The target is the molybdopterin synthase sulfur carrier subunit from Candidatus Bathyarchaeota archaeon.

Target sequence: MSLETKTVEIRVRLLGFLARLYGSDEITLRFDEKPRLIELLGKLAGRKRRFRRALFDEEGDLRWNILLLVNRRDVSVLDGLDTRLKDGDEVVLAPISHGS

Starting nanobody, numbered sequentially along the chain: QVQLVESGGGLVQAGGSLRLSCAASGRLEHVWSLGWFRRAPGKEREFVATIRVLNGITFYTDSVKGRFTISRDHAKNTVSLQMNSLRPEDTAVYYCAAIKVDIDPDLVLIPIYWGQGTRVTVSA

This is the structural model for those sequences.
């Protein structure tokens, strides 16, 4: 029998205009259990509507111009938004800038 | 580092079709997506369509959904844009783009490489 209260800490790095919208370029989020990436993104966005709209369209899908990395790997080679995170993981959100 | 050459532009009547093609060469490792952007007279370059290299997922701007189809030929390092039901407002110079992702311990770099563009004119 093992009852362990263990905080899962995830470091989030925001690049480009996402950092400006959020007000910080690095955030540590804590969870009681290992979260899925979609749960992390929900907690990250919180009540920040402009930030949420920069990530997701009105159907709730990730926008074309957002790169998501977990421990330096594109989520497309993982389980996408269902990717399970663990203590010490790094999540990077980067916008694709296409202007001059 | 990456060279992109577009072809297939021209003059077409409204309702018509064109197929744009883009040949990519050079250092193609770590290309994250290939796509098409366009610049109409007097406007900024805008997103049209992209395809993710690793999993083939596609994205389209709302105004072209259902009319344009992006596709990729892995063997020939080409990306194509089939443009159907063309409208005068689709008139623009169309640019092929390659988006690379370069990750190091302290930095994520996302350089974009552009072709020179191919002109599409849609007449009423």
């Amino acid at each position: 029998m093992s009852l362990e209260t263990k905080t899962v800490e995830i470091r989030v790095r925001l690049l480009g205009f996402l950092a400006r919208l959020y007000g910080s370029d690095e955030i540590t989020l804590r969870f009681d259990e290992k979260p899925r990436l979609i749960e992390l993104l929900g907690k990250l966005a919180g009540r920040k509507r402009r930030f949420r709209r920069a990530l997701f369209d009105e159907e709730g899908d990730l926008r074309w111009n957002i790169l998501l990395l977990v421990n330096r790997r594109d989520v497309s080679v993982l389980d996408g938004l269902d990717t399970r995170l663990k203590d010490g993981d790094e999540v990077v959100l980067a916008p694709i800038s296409h202007g001059s | 580092q990456v060279q992109l050459v577009e072809s297939g532009g021209g003059l077409v009547q409204a309702g018509g079709s064109l197929r744009l093609s883009c040949a990519a060469s050079g250092r193609l490792e770590h290309v994250w997506s290939l796509g098409w952007f366009r610049r109409a007279p007097g406007k900024e370059r805008e997103f049209v369509a992209t395809i993710r290299v690793l999993n083939g997922i596609t994205f389209y701007t709302d105004s072209v959904k259902g009319r344009f189809t992006i596709s990729r030929d892995h063997a020939k390092n080409t990306v194509s844009l089939q443009m159907n039901s063309l409208r005068p407002e689709d008139t623009a110079v169309y640019y092929c783009a390659a988006i690379k992702v370069d990750i190091d311990p302290d930095l994520v770099l996302i350089p974009i490489y552009w072709g020179q563009g191919t002109r599409v004119t849609v007449s009423a």

All structures and binding changes described here are a computational model's predictions, not experimental observations.

The first mutant of the nanobody is L54->N + I103->V. In CDR2, L54 rests against target V77, and in CDR3, I103 lies against target L69 and R72. The pair comes out ahead in the prediction and becomes the template. N54 keeps the V77 contact and adds a hydrogen bond to target S76, while V103 keeps both partners. The new bond may help, but neither substitution is tested alone.

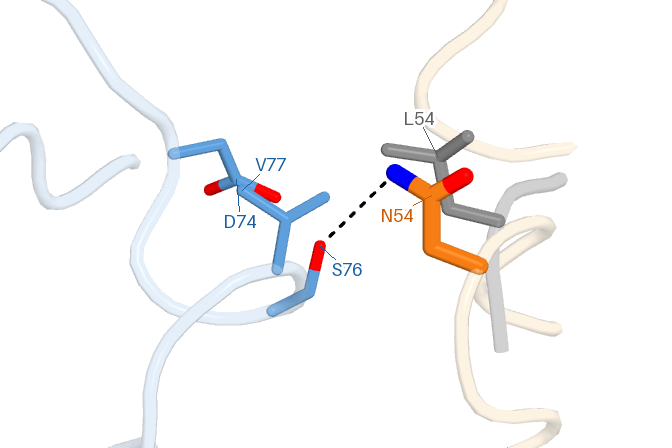
L54->N near target D74, S76 and V77, with the old side chain in gray, the new one in orange and target residues in blue. These views use one predicted model apiece and draw its polar contacts as dashes; a bond that most other predictions lack is treated as absent in the text.

Next is W32->F + N55->G + F59->D. W32 in CDR1 touches target L67 and I96 and hydrogen-bonds to D74; in CDR2, N55 grazes target S76 and F59 meets target R63 and W64. The calculation strongly disfavors this mutant. No reliable complex emerges, so the cause is uncertain, though losing both the indole NH at 32 and the aromatic ring at 59 is plausibly costly.

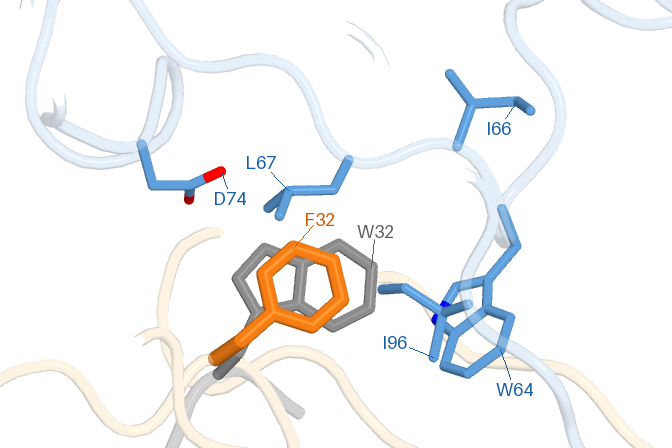
W32->F among target W64, I66, L67, D74 and I96.

I110->M changes a CDR3 residue in contact with target L67 and I96. It is predicted to be neutral, and the template keeps I110. Methionine holds both contacts and also reaches target A94, suggesting that this hydrophobic patch accommodates a longer chain without rewarding it.

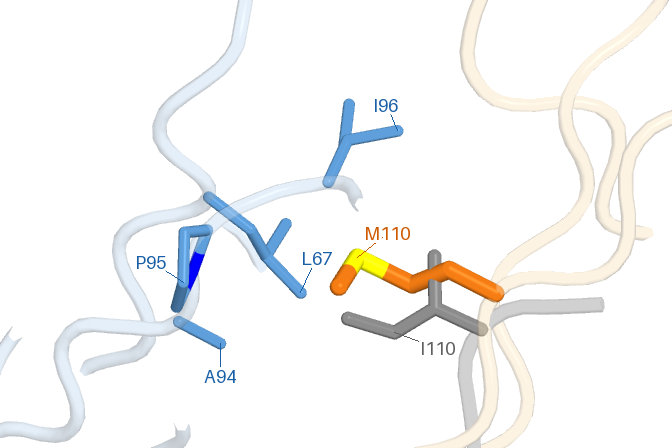
I110->M beside target L67, A94, P95 and I96.

W32->A + V108->I alters the tryptophan facing target L67, D74 and I96, along with a CDR3 valine on target L15 and L69. The result is a large predicted loss. I108 adds target V92, but A32 only brushes D74, and hydrogen bonds from binder R52 to the target W64 backbone and from binder N54 to target S76 disappear. Removal of the large ring is the likelier cause, although the pair does not isolate it.

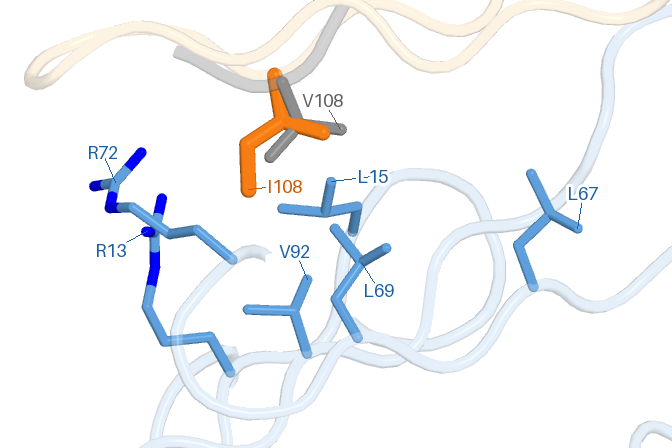
V108->I with target R13, L15, L67, L69, R72 and V92.

P111->T replaces a CDR3 proline that has no lasting contact with the target. The calculation favors it, and it joins the template. T111 makes no stable contact either, but binder N54 and N55 now sit against target S76. The benefit may be indirect, perhaps through a change in loop conformation.

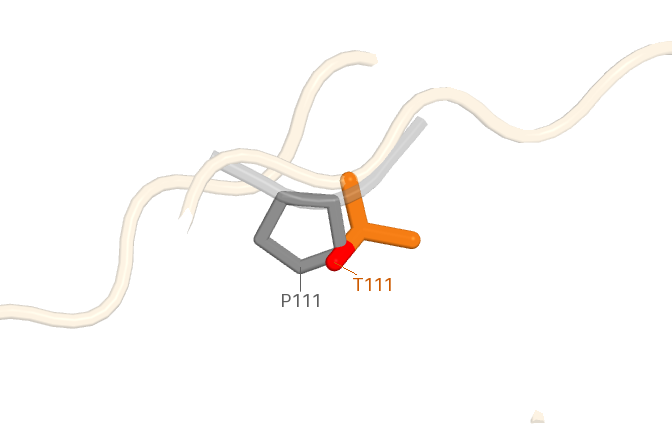
P111->T, with no target residue near enough to draw.

In V101->S, the original CDR3 side chain leans on target L67. The substitution is predicted to be strongly deleterious. The model cannot place the nanobody with confidence, possibly because a small polar side chain is a poor cover for that leucine.

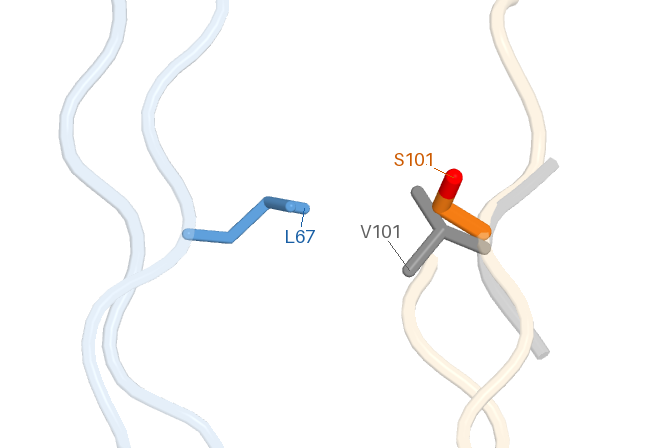
V101->S next to target L67.

I110->V + I112->Q changes two CDR3 isoleucines, the first touching target L67 and I96, the second target I96 and H98. This mutant comes out far behind in the prediction. V110 no longer reaches L67, and Q112 gives up I96 while keeping H98 and hydrogen-bonding to the target S97 backbone. The added bond apparently cannot make up for the lost hydrophobic contact.

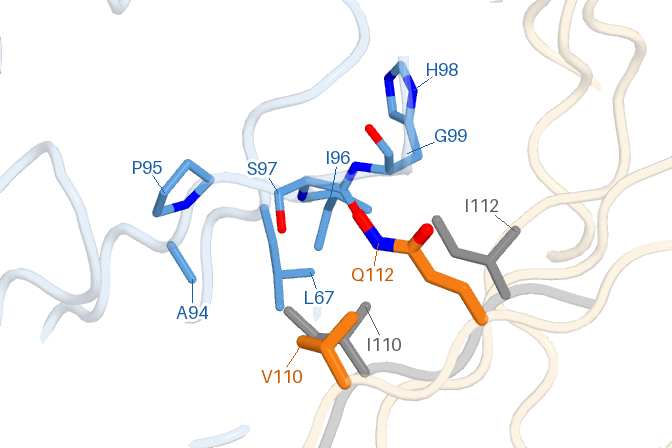
I110->V + I112->Q alongside target L67 and the stretch from A94 to G99.

N55->S + T58->K lies in CDR2, where N55 contacts target S76 and T58 has no regular partner on the target. The pair is predicted to diminish binding. S55 only skims S76, binder N54 loses its contact and hydrogen bond there, and binder R39 loses a hydrogen bond to the target S100 backbone. K58 gains no contact, so a looser fit around S76 is a possible explanation.

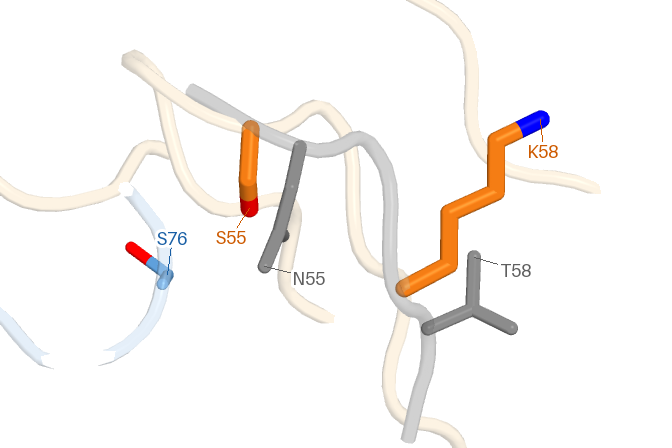
N55->S + T58->K, shown with target S76.

N55->S alone changes the same neighbor of target S76 with T58 left in place. The predicted loss is large. Again serine hardly reaches S76 and binder N54 loses its hydrogen bond, suggesting that N55 helps seat this loop. The contacts do not explain why the loss is milder alongside K58.

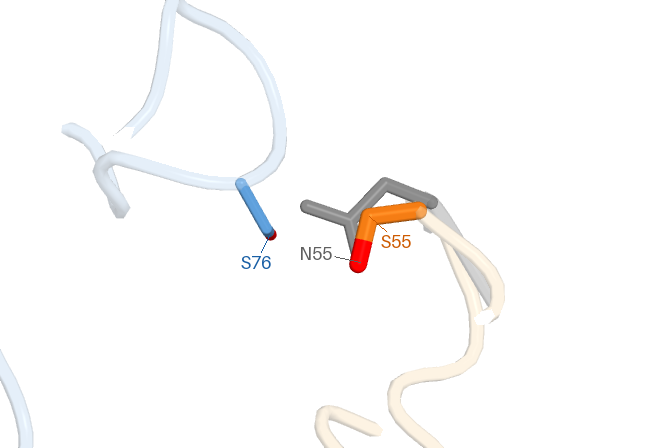
N55->S near target S76.

H30->N affects a CDR1 residue that does not consistently touch the target. Predicted binding is essentially unchanged, and H30 stays. N30 is equally uninvolved, which probably accounts for the tolerance.

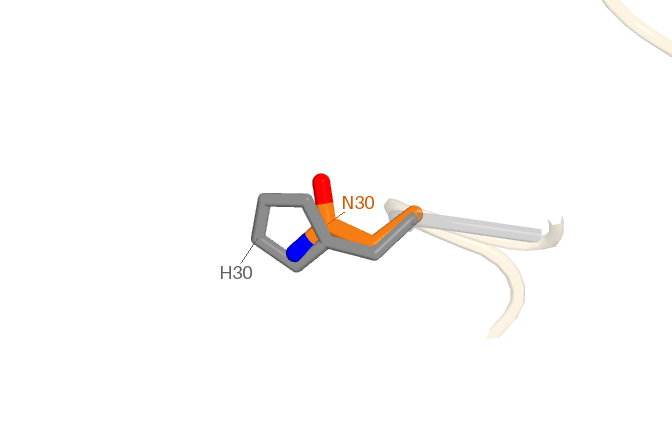
H30->N, with no target residue within drawing range.

W32->R replaces the ring that lies on target L67 and I96 and hydrogen-bonds to target D74. It is heavily disfavored by the calculation, which finds no dependable binding geometry. Arginine could in principle pair with aspartate, so the result suggests that the site needs tryptophan's broad nonpolar face as well as a hydrogen-bond donor.

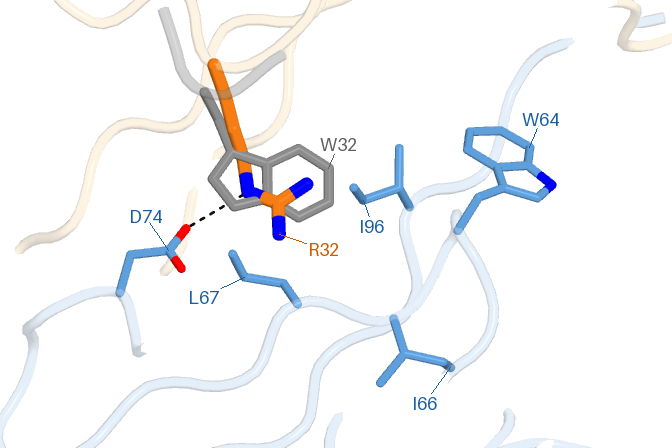
W32->R surrounded by target W64, I66, L67, D74 and I96.

With N54->Y, the outgoing residue touches target S76 and V77 and hydrogen-bonds to S76. The substitution is predicted to diminish binding sharply. Tyrosine keeps both contacts without the bond, and binder R52, R39 and F59 lose their links to target W64, S100 and R63, respectively. A bulky ring here may displace CDR2 and disturb the wider interface.

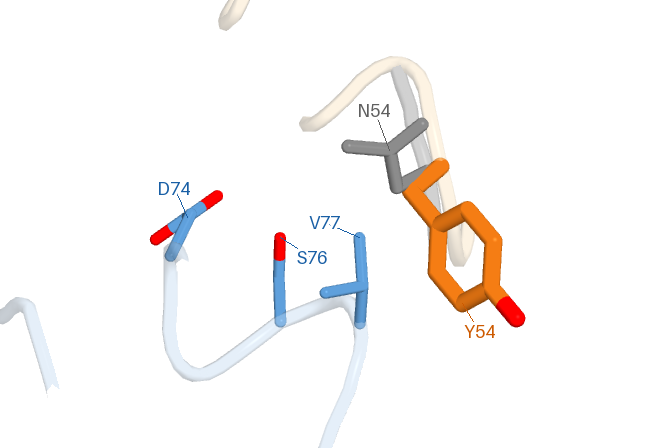
N54->Y beside target D74, S76 and V77.

N55->S + P105->G combines the substitution next to target S76 with one at a CDR3 proline that lightly touches target R72. The mutant comes out level in the prediction and is not kept. Binder N54 again loses its hold on S76, but the backbones of G105 and binder D106 hydrogen-bond to target R72 and R13, respectively, and D106 forms a salt bridge with R72. Given the result for N55->S alone, the glycine appears to compensate.

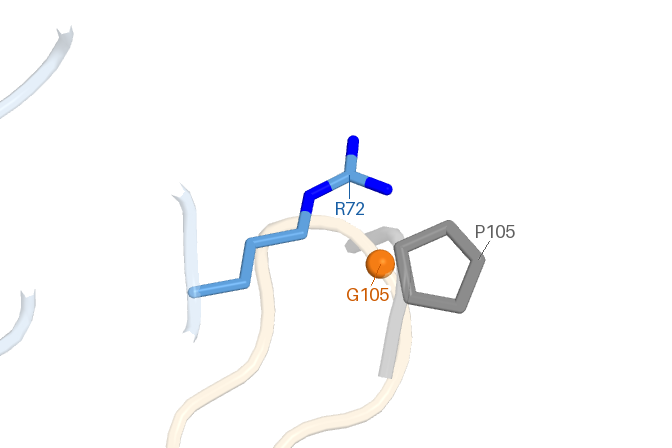
P105->G next to target R72.

In T50->F + V103->E, CDR2 residue T50 has only marginal contact with target W64, while V103 meets target L69 and R72. A large predicted loss follows, with no trustworthy complex to inspect. Phenylalanine may crowd W64, or glutamate may sit poorly against L69 despite the nearby arginine; the two effects cannot be separated.

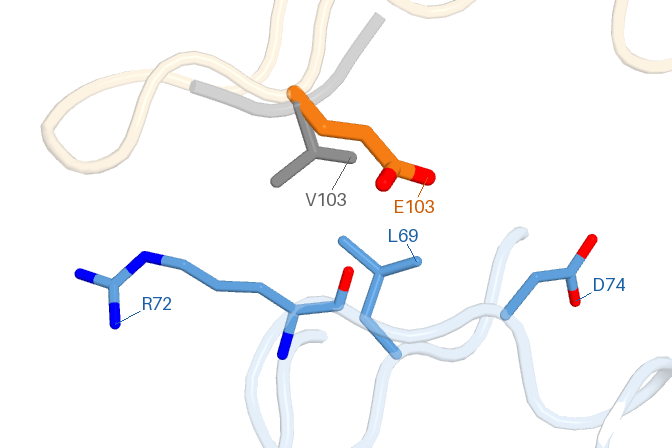
V103->E with target L69, R72 and D74.

F59->W enlarges the ring lying against target R63 and W64. The calculation strongly disfavors it. W59 keeps W64 and hydrogen-bonds to the target L62 backbone, but leaves R63, and binder N55 slips from target S76. The site seems to suit the shape of phenylalanine better than that of a larger aromatic.

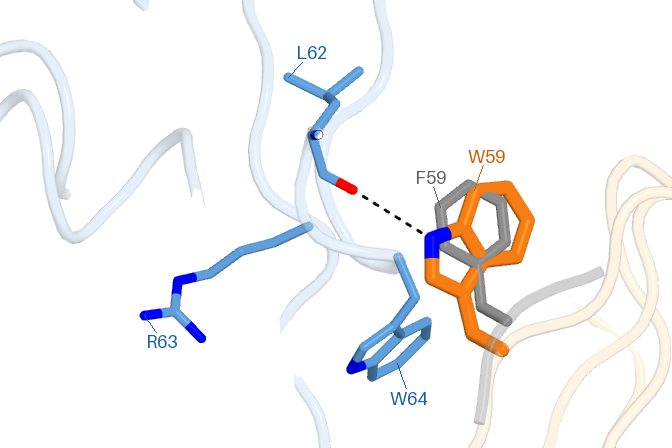
F59->W against target L62, R63 and W64.

N55->D + I99->W changes a neighbor of target S76 and a CDR3 residue resting on target I96. The pair is predicted to be highly deleterious. D55 retains S76, and W99 adds target W64 and a hydrogen bond to the I96 backbone. However, binder R39 and R52 lose their hydrogen bonds and binder I112 leaves target H98. The tryptophan may gain contacts at its neighbors' expense, though the new charge could also contribute.

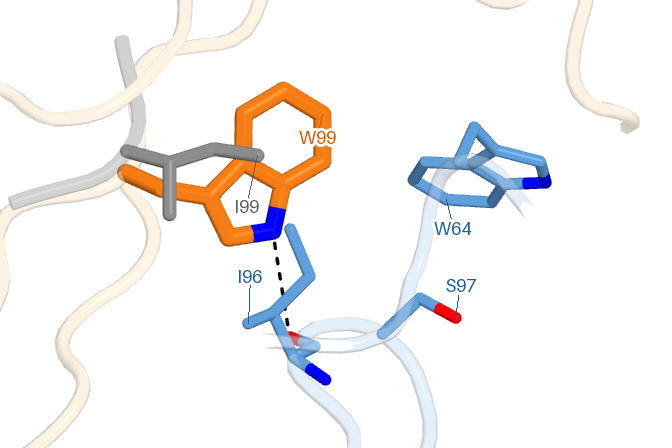
I99->W near target W64, I96 and S97.

P105->G alone replaces the proline at the edge of target R72, leaving N55 intact. It is predicted to boost binding and enters the template. The G105 backbone hydrogen-bonds to R72, and that of binder D106 to target R13. Glycine's flexibility probably permits these bonds, which seem to outweigh the approach of D106 to the like-charged target E90 and the loss of the bond from binder R39 to target S100.

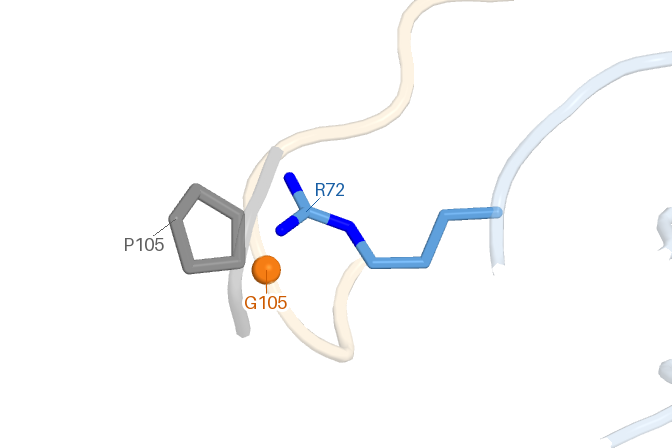
P105->G, shown with target R72.

In N54->G + K100->V + D102->I, N54 contacts target V77 and hydrogen-bonds to target S76, whereas neither CDR3 residue steadily engages the target. The combination gives a predicted gain and becomes the template. G54 makes only glancing contact, V100 and I102 acquire no stable partners, and binder W32 settles against target D74. The hydrogen bond from position 54 is thus dispensable in this setting. The contacts explain little of the gain, and no single substitution can be credited.

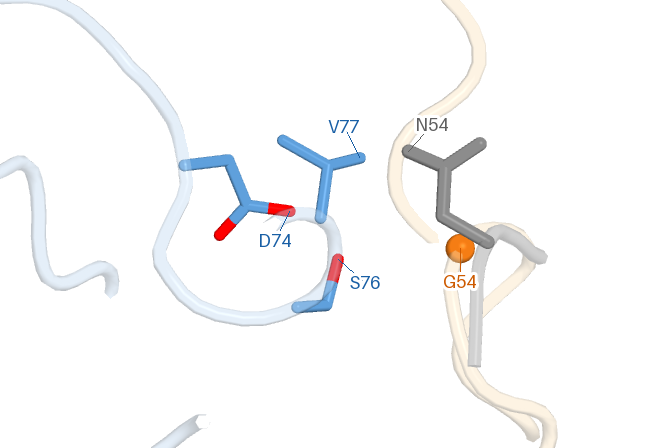
N54->G near target D74, S76 and V77.

G54->N + F59->V + V108->D alters the glycine skimming target S76 and V77, the ring on target R63 and W64, and the valine on target L15 and L69. The mutant falls far behind in the prediction, and its position on the target is uncertain. Since earlier templates accommodate N54, the likelier causes are the missing ring at 59 and a charge placed against leucines at 108.

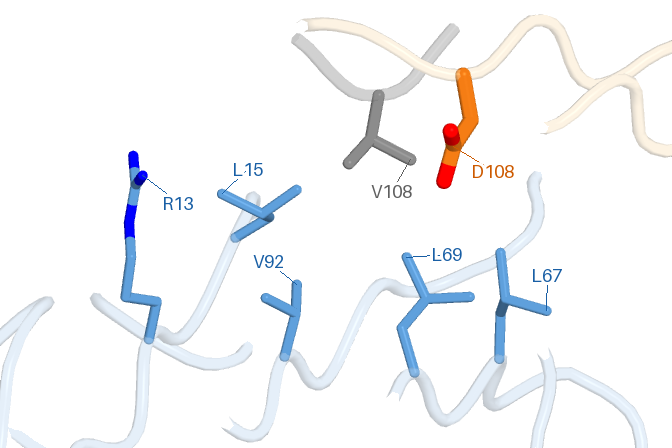
V108->D among target R13, L15, L67, L69 and V92.

The best design overall carries L54->G + K100->V + D102->I + I103->V + P105->G + P111->T relative to the start. It comes out far ahead of the start in the prediction, with a confidently modelled interface.

Final nanobody sequence: QVQLVESGGGLVQAGGSLRLSCAASGRLEHVWSLGWFRRAPGKEREFVATIRVGNGITFYTDSVKGRFTISRDHAKNTVSLQMNSLRPEDTAVYYCAAIVVIVDGDLVLITIYWGQGTRVTVSA

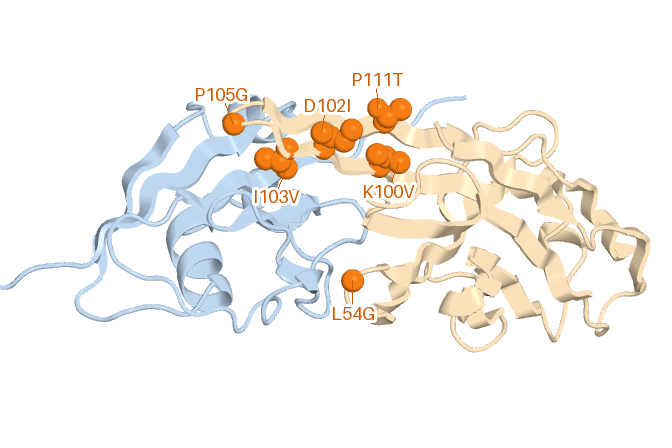
The whole final complex, with the target in pale blue, the binder in pale orange and side chains that differ from the start as orange spheres.

Against this target, the predictions favor a closely fitted hydrophobic surface. Binder W32 covers target I66, L67 and I96 while hydrogen-bonding to D74, and every mutant that replaces it shows a large predicted loss. Binder F37, F47 and F59 gather around target W64, whose backbone bonds to binder R52, and binder F37, I112 and W114 meet target H98. In CDR3, aliphatic side chains are preferred: I99 and I110 on target I96, V101 on target L67, and V103 and V108 around target L69, with methionine tolerated at 110.

Around that core, the calculation favors asparagine at binder position 55 beside target S76, a small residue such as glycine or asparagine at 54, threonine over proline at 111, and glycine at 105, where the loop backbone can then bond to target R72 and R13. It disfavors serine at 55, mutants that put polar or charged side chains on the hydrophobic patches, and those with larger aromatics at 50, 54, 59 or 99, even when the new residue adds a hydrogen bond.